The target is a bacterial DinB-like domain-containing protein.

Target sequence: MGARRNTGSGRIDGHSSASLVRLHRPGASVPRPIRVRRIPNPGVYQMAEQRIPDPTLMARLQLSVKGVDWAASLVAHRQHEQVDGEWSAHQHVSHLIAVETNVFQPRVQRMIDEDRPVFEPWDEEGYMATAYRPDGEVADLADEFMRQREATVELFKSLAPEQWKCTGAWPAGEVDLAWAAERCVAHALEHFVALLNIHQNTERLQARRWFGEG

Starting binder sequence: SDDEEVVREVLGIFANRGGGSDDAEDDALLALLFTLAMTPTDEEDFERFSDAYERTLSRVRRRRAAAAAAQ

All structures and binding changes described here are a computational model's predictions, not experimental observations.

## Candidate 1: position 9

With glutamine in place of the binder's Glu9, predicted binding persists essentially unchanged. Glu9, in helix 1, rests against the target's Val193, whereas glutamine only grazes it. Neither that contact nor the negative charge seems to matter much. The starting binder remains the working design.

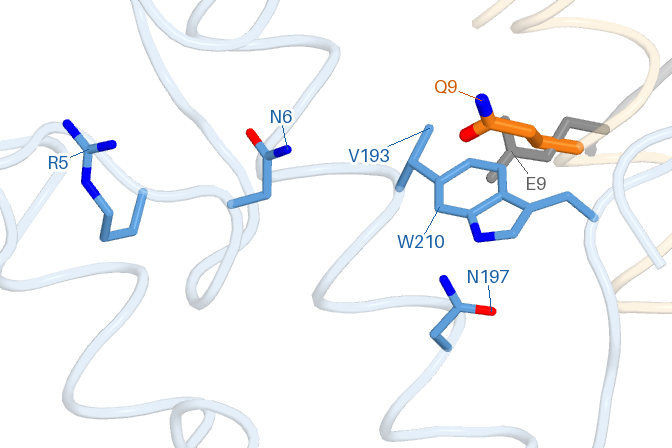
Glutamine (orange) in place of Glu9 (gray), with target residues in blue, including Val193 and Asn197. The close-ups each come from a single predicted structure, whose polar contacts are dashed; some don't hold up in repeat predictions, and the text doesn't count them.

## Candidate 2: position 38

The form with leucine in place of Met38 is predicted to perform worse than the working design. Met38, in helix 2, lies against the target's Arg60, Leu63, Ser64 and Leu189, and its backbone hydrogen-bonds to Arg60. Leucine keeps those neighbors and adds Val185, but the binder moves, the hydrogen bond disappears, and its Glu54 stops leaning on the target's Lys66. Branched leucine may fit less comfortably than flexible methionine. Met38 stays.

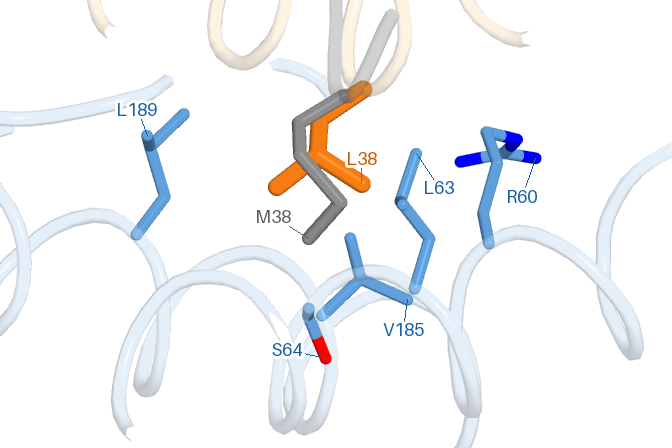
Leucine in place of Met38, with the target's Arg60, Leu63, Ser64, Val185 and Leu189.

## Candidate 3: position 53

I'd call lysine in place of Tyr53 a heavy loser for predicted binding. Tyr53, in helix 3, covers the target's Leu63. The variant has no reliable modelled placement, so its contacts are unknown. Plausibly, a positive charge is a poor replacement for an aromatic ring over a hydrophobic residue, especially near the target's Lys66. The substitution is dropped.

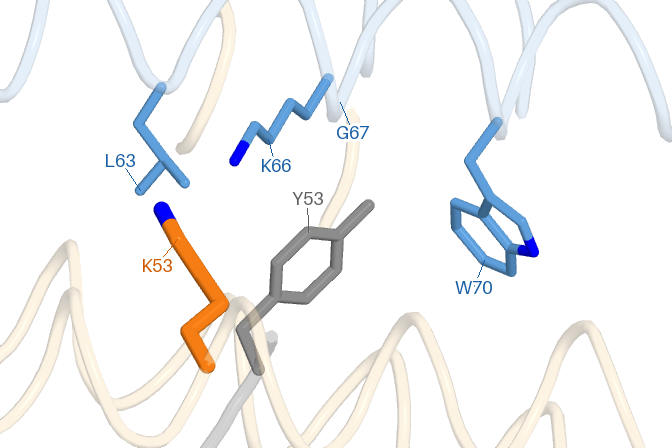
Lysine in place of Tyr53, overlaid on the earlier design's pose, with the target's Leu63, Lys66, Gly67 and Trp70.

## Candidate 4: position 2

If the binder takes proline in place of Asp2, its complex is predicted to form more readily. Asp2, at the start of helix 1, only brushes the target's Ile34, while proline settles against Arg37 in a target loop. As the binder repositions, its Glu43 gains a salt bridge to the target's Arg51.

Proline is well tolerated at the start of a helix and may steady this end, though the gain could also come from the new bridge. The Met38 hydrogen bond and the snug Glu54 contact lost in candidate 2 vanish here too, so neither appears essential. Pro2 joins the working design.

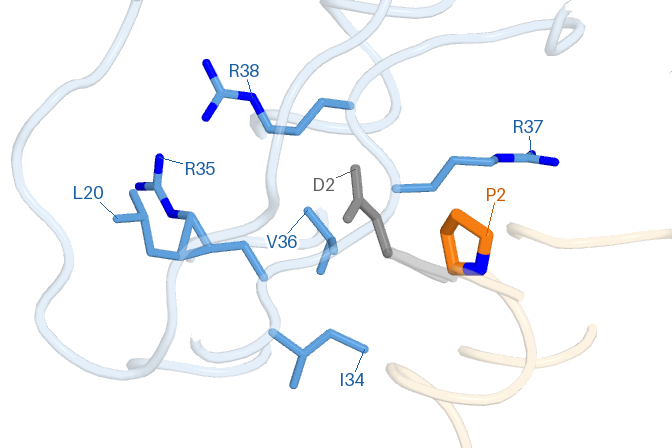
Proline in place of Asp2, with target residues including Ile34, Val36 and Arg37.

## Candidate 5: position 6

For the variant with leucine in place of Val6, computed binding stays about the same. Val6, in helix 1, sits against the target's Leu189, but leucine only skims Leu189 and Val193. The binder shifts, and its Glu9 and Ala31 come away from the target's Val193 and Leu196, respectively. The longer hydrophobic side chain seems tolerated without fitting any closer. Val6 is retained.

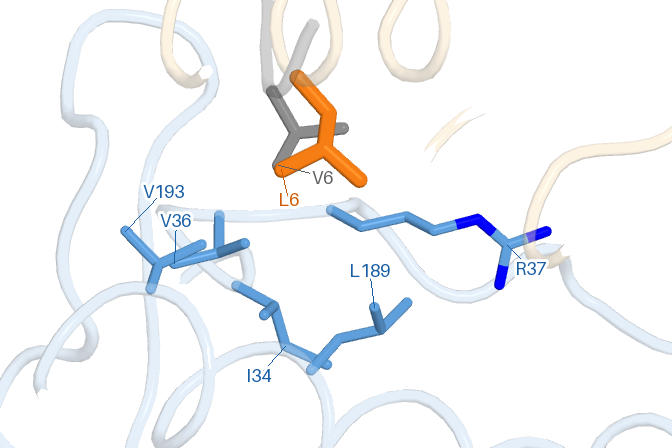
Leucine in place of Val6, with target residues including Leu189 and Val193.

## Candidate 6: position 27

Against the target, the form with methionine in place of Asp27 is predicted to perform far worse than the working design. Asp27, in helix 2, touches the target's Trp70 and Leu74 and hydrogen-bonds to His199. Methionine preserves both nonpolar contacts but loses the hydrogen bond, and the binder's Glu9 and Ala31 lose contact with the target's Val193 and Leu196. The polar link looks like the main casualty. Asp27 stays.

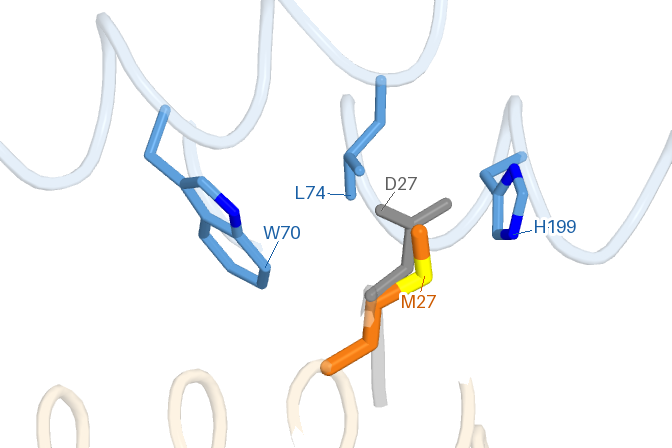
Methionine in place of Asp27, with the target's Trp70, Leu74 and His199.

## Candidate 7: position 27

I'd rate leucine in place of Asp27 a major setback for modelled binding. Leucine branches like aspartate but cannot hydrogen-bond through its side chain, and of the target's Trp70, Leu74 and His199 it keeps only Trp70. The binder sits differently, its Ala31 leaves the target's Trp70 and Leu196, and its Glu43 loses the bridge to Arg51. Similar shape seems insufficient without the carboxylate. The working design is unchanged.

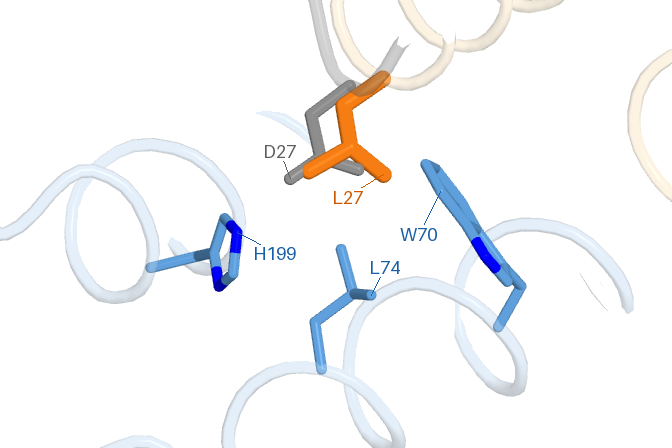
Leucine in place of Asp27, with the target's Trp70, Leu74 and His199.

## Candidate 8: position 39

With glutamine in place of Thr39, the complex is expected to form less readily. Thr39, in the loop after helix 2, hardly reaches the target's Leu189. Glutamine makes fuller contact with it, and the binder's position changes. That added contact does not explain the decline, although holding a polar amide against leucine could carry a cost. Thr39 is kept.

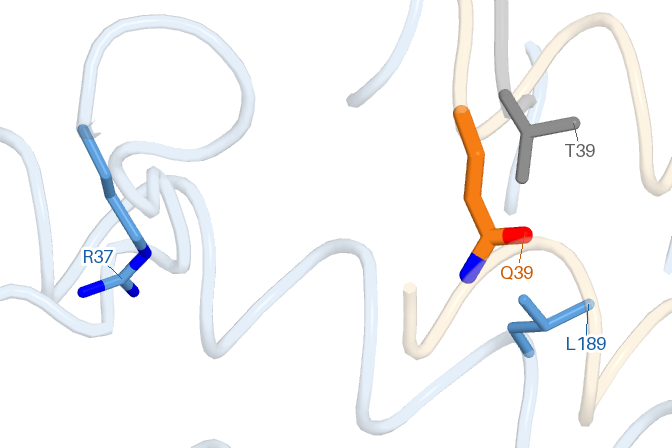
Glutamine in place of Thr39, with the target's Arg37 and Leu189.

## Candidate 9: position 27

For the variant with tyrosine in place of Asp27, predicted binding deteriorates sharply. No trustworthy arrangement of the complex emerges. Tyrosine has a hydroxyl, but carries it at the end of a bulky ring, probably too far out to reproduce aspartate's bond to the target's His199 beside Trp70 and Leu74. The substitution is set aside.

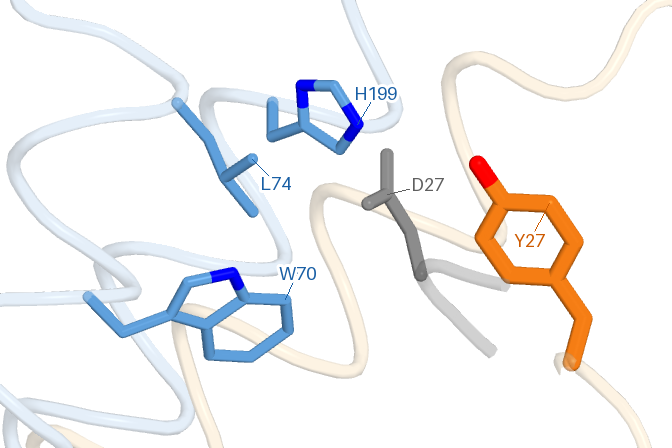
Tyrosine in place of Asp27, overlaid on the earlier design's pose, with the target's Trp70, Leu74 and His199.

## Candidate 10: position 34

The form with isoleucine in place of Phe34 is computed to perform on a par with the working design. Phe34, in helix 2, spans the target's Leu63, Ser64, Gly67, Leu189 and Phe192, while isoleucine reaches only Gly67 and Phe192. The binder's Met38 and Leu57 also lose contact with the target's Arg60 and Trp70, but its Ile13 gains a backbone hydrogen bond to Gln200.

That bond may offset the losses, or a smaller hydrophobic side chain may simply suffice. Phe34 remains in the working design.

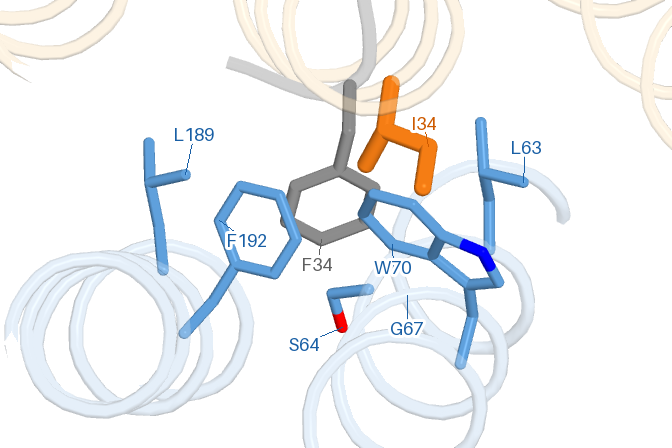
Isoleucine in place of Phe34, with target residues including Leu63, Gly67, Leu189 and Phe192.

## Candidate 11: position 37

I'd call aspartate in place of Ala37 a severe loss for predicted binding. Ala37, in helix 2, makes only glancing contact with the target's Arg60 and Leu63, and the variant cannot be placed with confidence. A carboxylate might seem a good match for arginine, but here it would probably be partly buried beside leucine and stripped of water. Aspartate also favors helices less than alanine does. Ala37 stays.

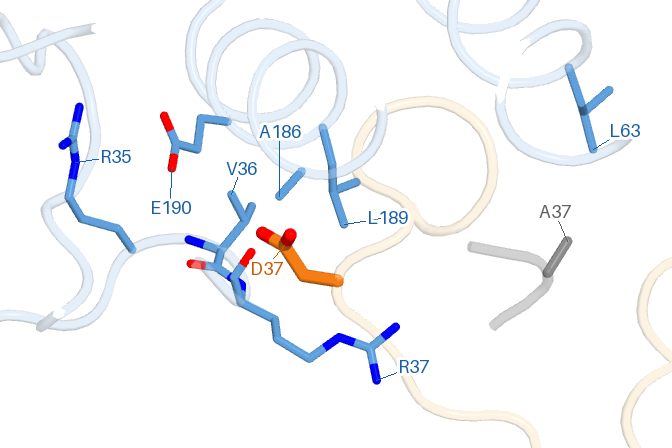
Aspartate in place of Ala37, overlaid on the earlier design's pose, with target residues including Leu63, Leu189 and Glu190.

## Candidate 12: position 27

If the binder takes serine in place of Asp27, its complex is predicted to form much less readily. Serine still touches the target's Trp70, but the binder is displaced, and both the Leu74 contact and the His199 hydrogen bond are gone. Being small and polar is apparently not enough. Together with methionine, leucine and tyrosine, this suggests that the site needs aspartate's particular reach and hydrogen-bonding group. Asp27 is retained.

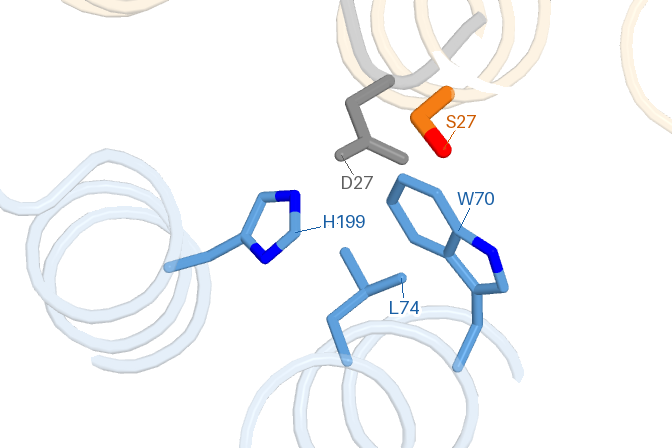
Serine in place of Asp27, with the target's Trp70, Leu74 and His199.

## Candidate 13: position 43

For the variant with serine in place of Glu43, modelled binding falls steeply. Glu43, in helix 3, forms a salt bridge with the target's Arg51 and lies along Pro55 and Thr56. The variant finds no dependable position on the target. Serine is short and uncharged, so it likely gives up both the ion pair and much of that surface contact. Glu43 is kept.

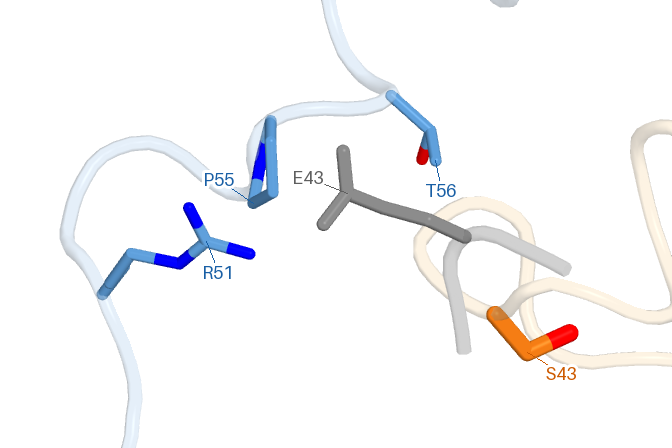
Serine in place of Glu43, overlaid on the earlier design's pose, with the target's Arg51, Pro55 and Thr56.

## Candidate 14: position 53

Against the target, the form with tryptophan in place of Tyr53 is predicted to perform better than the working design. Tyrosine engages only the target's Leu63, whereas tryptophan extends across Leu63, Lys66, Gly67 and Trp70. The binder's Met38 does give up its contact with the target's Leu189.

Glycine has no side chain, so Gly67 probably leaves a hollow on the target helix that the broad indole ring can cover. Read alongside the lysine result, this points to a preference for a large aromatic surface. Trp53 joins Pro2 in the working design.

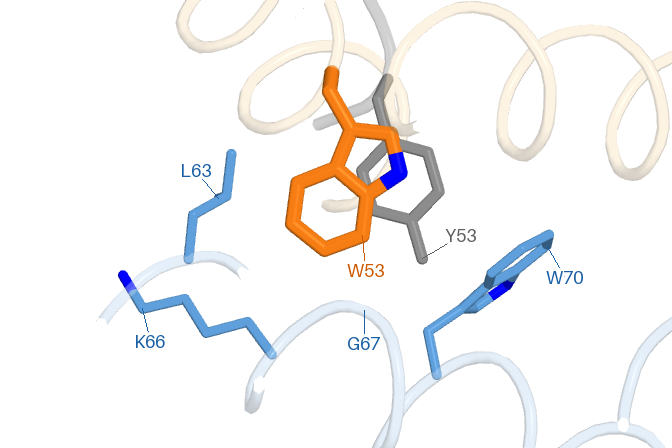
Tryptophan in place of Tyr53, with the target's Leu63, Lys66, Gly67 and Trp70.

## Candidate 15: position 17

I'd call asparagine in place of Arg17 neutral for predicted binding. Arg17, in helix 1, leans on the target's Gln200, which the shorter asparagine scarcely reaches. The binder adjusts, with its Val6 gaining contact with the target's Leu20 and its Pro2 leaving the target's Pro40. Arginine's length and charge appear dispensable, but with nothing gained, Arg17 stays.

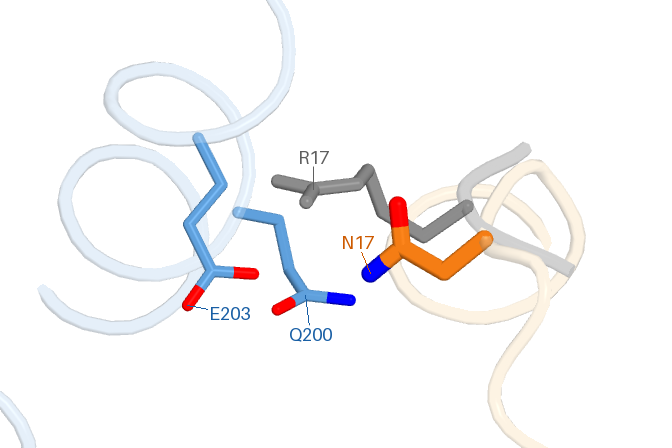
Asparagine in place of Arg17, with the old binder overlaid on the new pose and the target's Gln200 and Glu203 drawn.

## Candidate 16: position 17

With glutamine in place of Arg17, the complex is expected to form about as readily. Glutamine replaces arginine's surface contact with a hydrogen bond to the target's Gln200. The binder moves again, and its Pro2 parts from the target's Pro40. The new bond may add little because water can satisfy both amides equally well. The working design keeps Arg17.

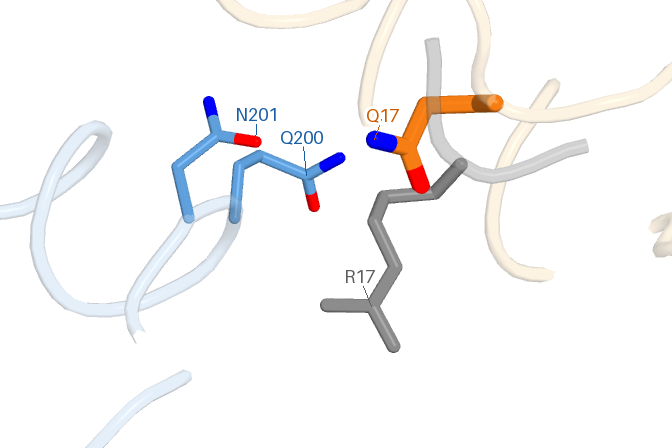
Glutamine in place of Arg17, with the target's Gln200 and Asn201.

## Candidate 17: position 35

For the variant with methionine in place of Thr35, predicted binding deteriorates. Thr35, in helix 2, just grazes the target's Phe192, and methionine presses against it. As the binder resettles, its Met38 and Pro40 gain contacts with the target's Leu189 and Thr56. However, its Pro2, Val6 and Ala31 lose the target's Pro40, Leu189 and Leu196, respectively. The extra bulk may improve the local fit while levering helix 1 away. Thr35 stays.

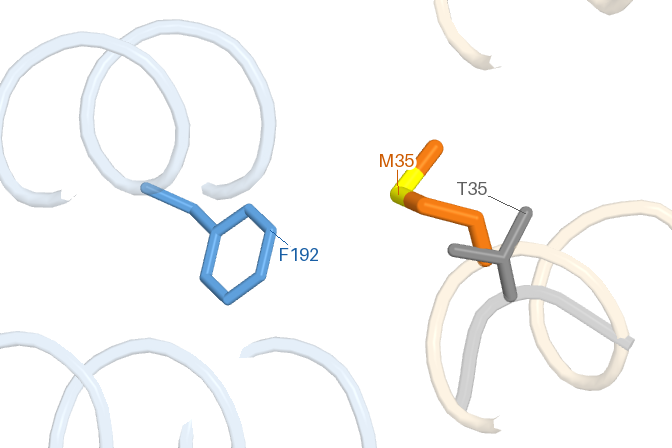
Methionine in place of Thr35, with the target's Phe192.

## The resulting design

The best design is candidate 14, which carries proline in place of Asp2 and tryptophan in place of Tyr53. It is predicted to bind better than the starting binder, and its interface is modelled with confidence.

Final binder sequence: SPDEEVVREVLGIFANRGGGSDDAEDDALLALLFTLAMTPTDEEDFERFSDAWERTLSRVRRRRAAAAAAQ

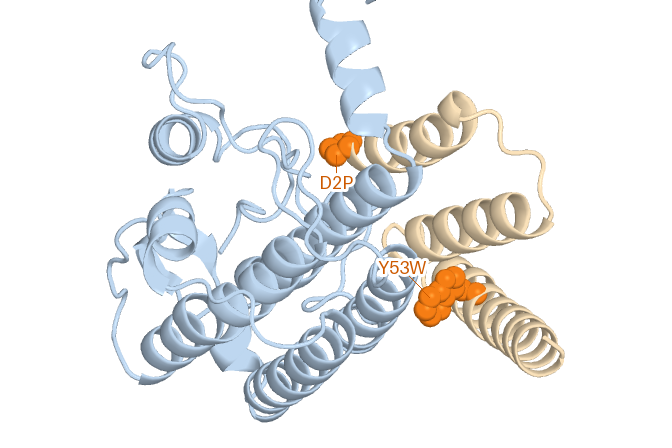
The whole final complex, with the target in pale blue, the binder in pale orange, and the substituted Pro2 and Trp53 side chains as orange spheres.

## What this target wants

The predictions favor a hydrophobic center flanked by well-placed polar anchors. The binder's helices 1 and 2 cover the target's Leu189, Phe192 and Leu196, while helices 2 and 3 cover the stretch from Leu63 to Trp70. Within that center, they favor a large aromatic at binder position 53, with tryptophan the best tried, and methionine over leucine at 38. Positions 6 and 34 each accept the alternative hydrophobic residue tried.

The favored anchors are the binder's Asp27, hydrogen-bonded to the target's His199, and its Glu43, paired with the target's Arg51. The binder's Glu54 and Arg61 also form modelled salt bridges, to the target's Lys66 and Asp69, but neither is tested by substitution. Proline is preferred to aspartate at binder position 2, beside a target loop, while positions 9 and 17 tolerate other polar residues.

The predictions argue against replacing the binder's Asp27 or Glu43, putting aspartate at 37 or lysine at 53, and lengthening Thr35 to methionine or Thr39 to glutamine. Those longer side chains each make closer local contact, yet predicted binding declines, so an added contact is best judged by how the whole binder sits.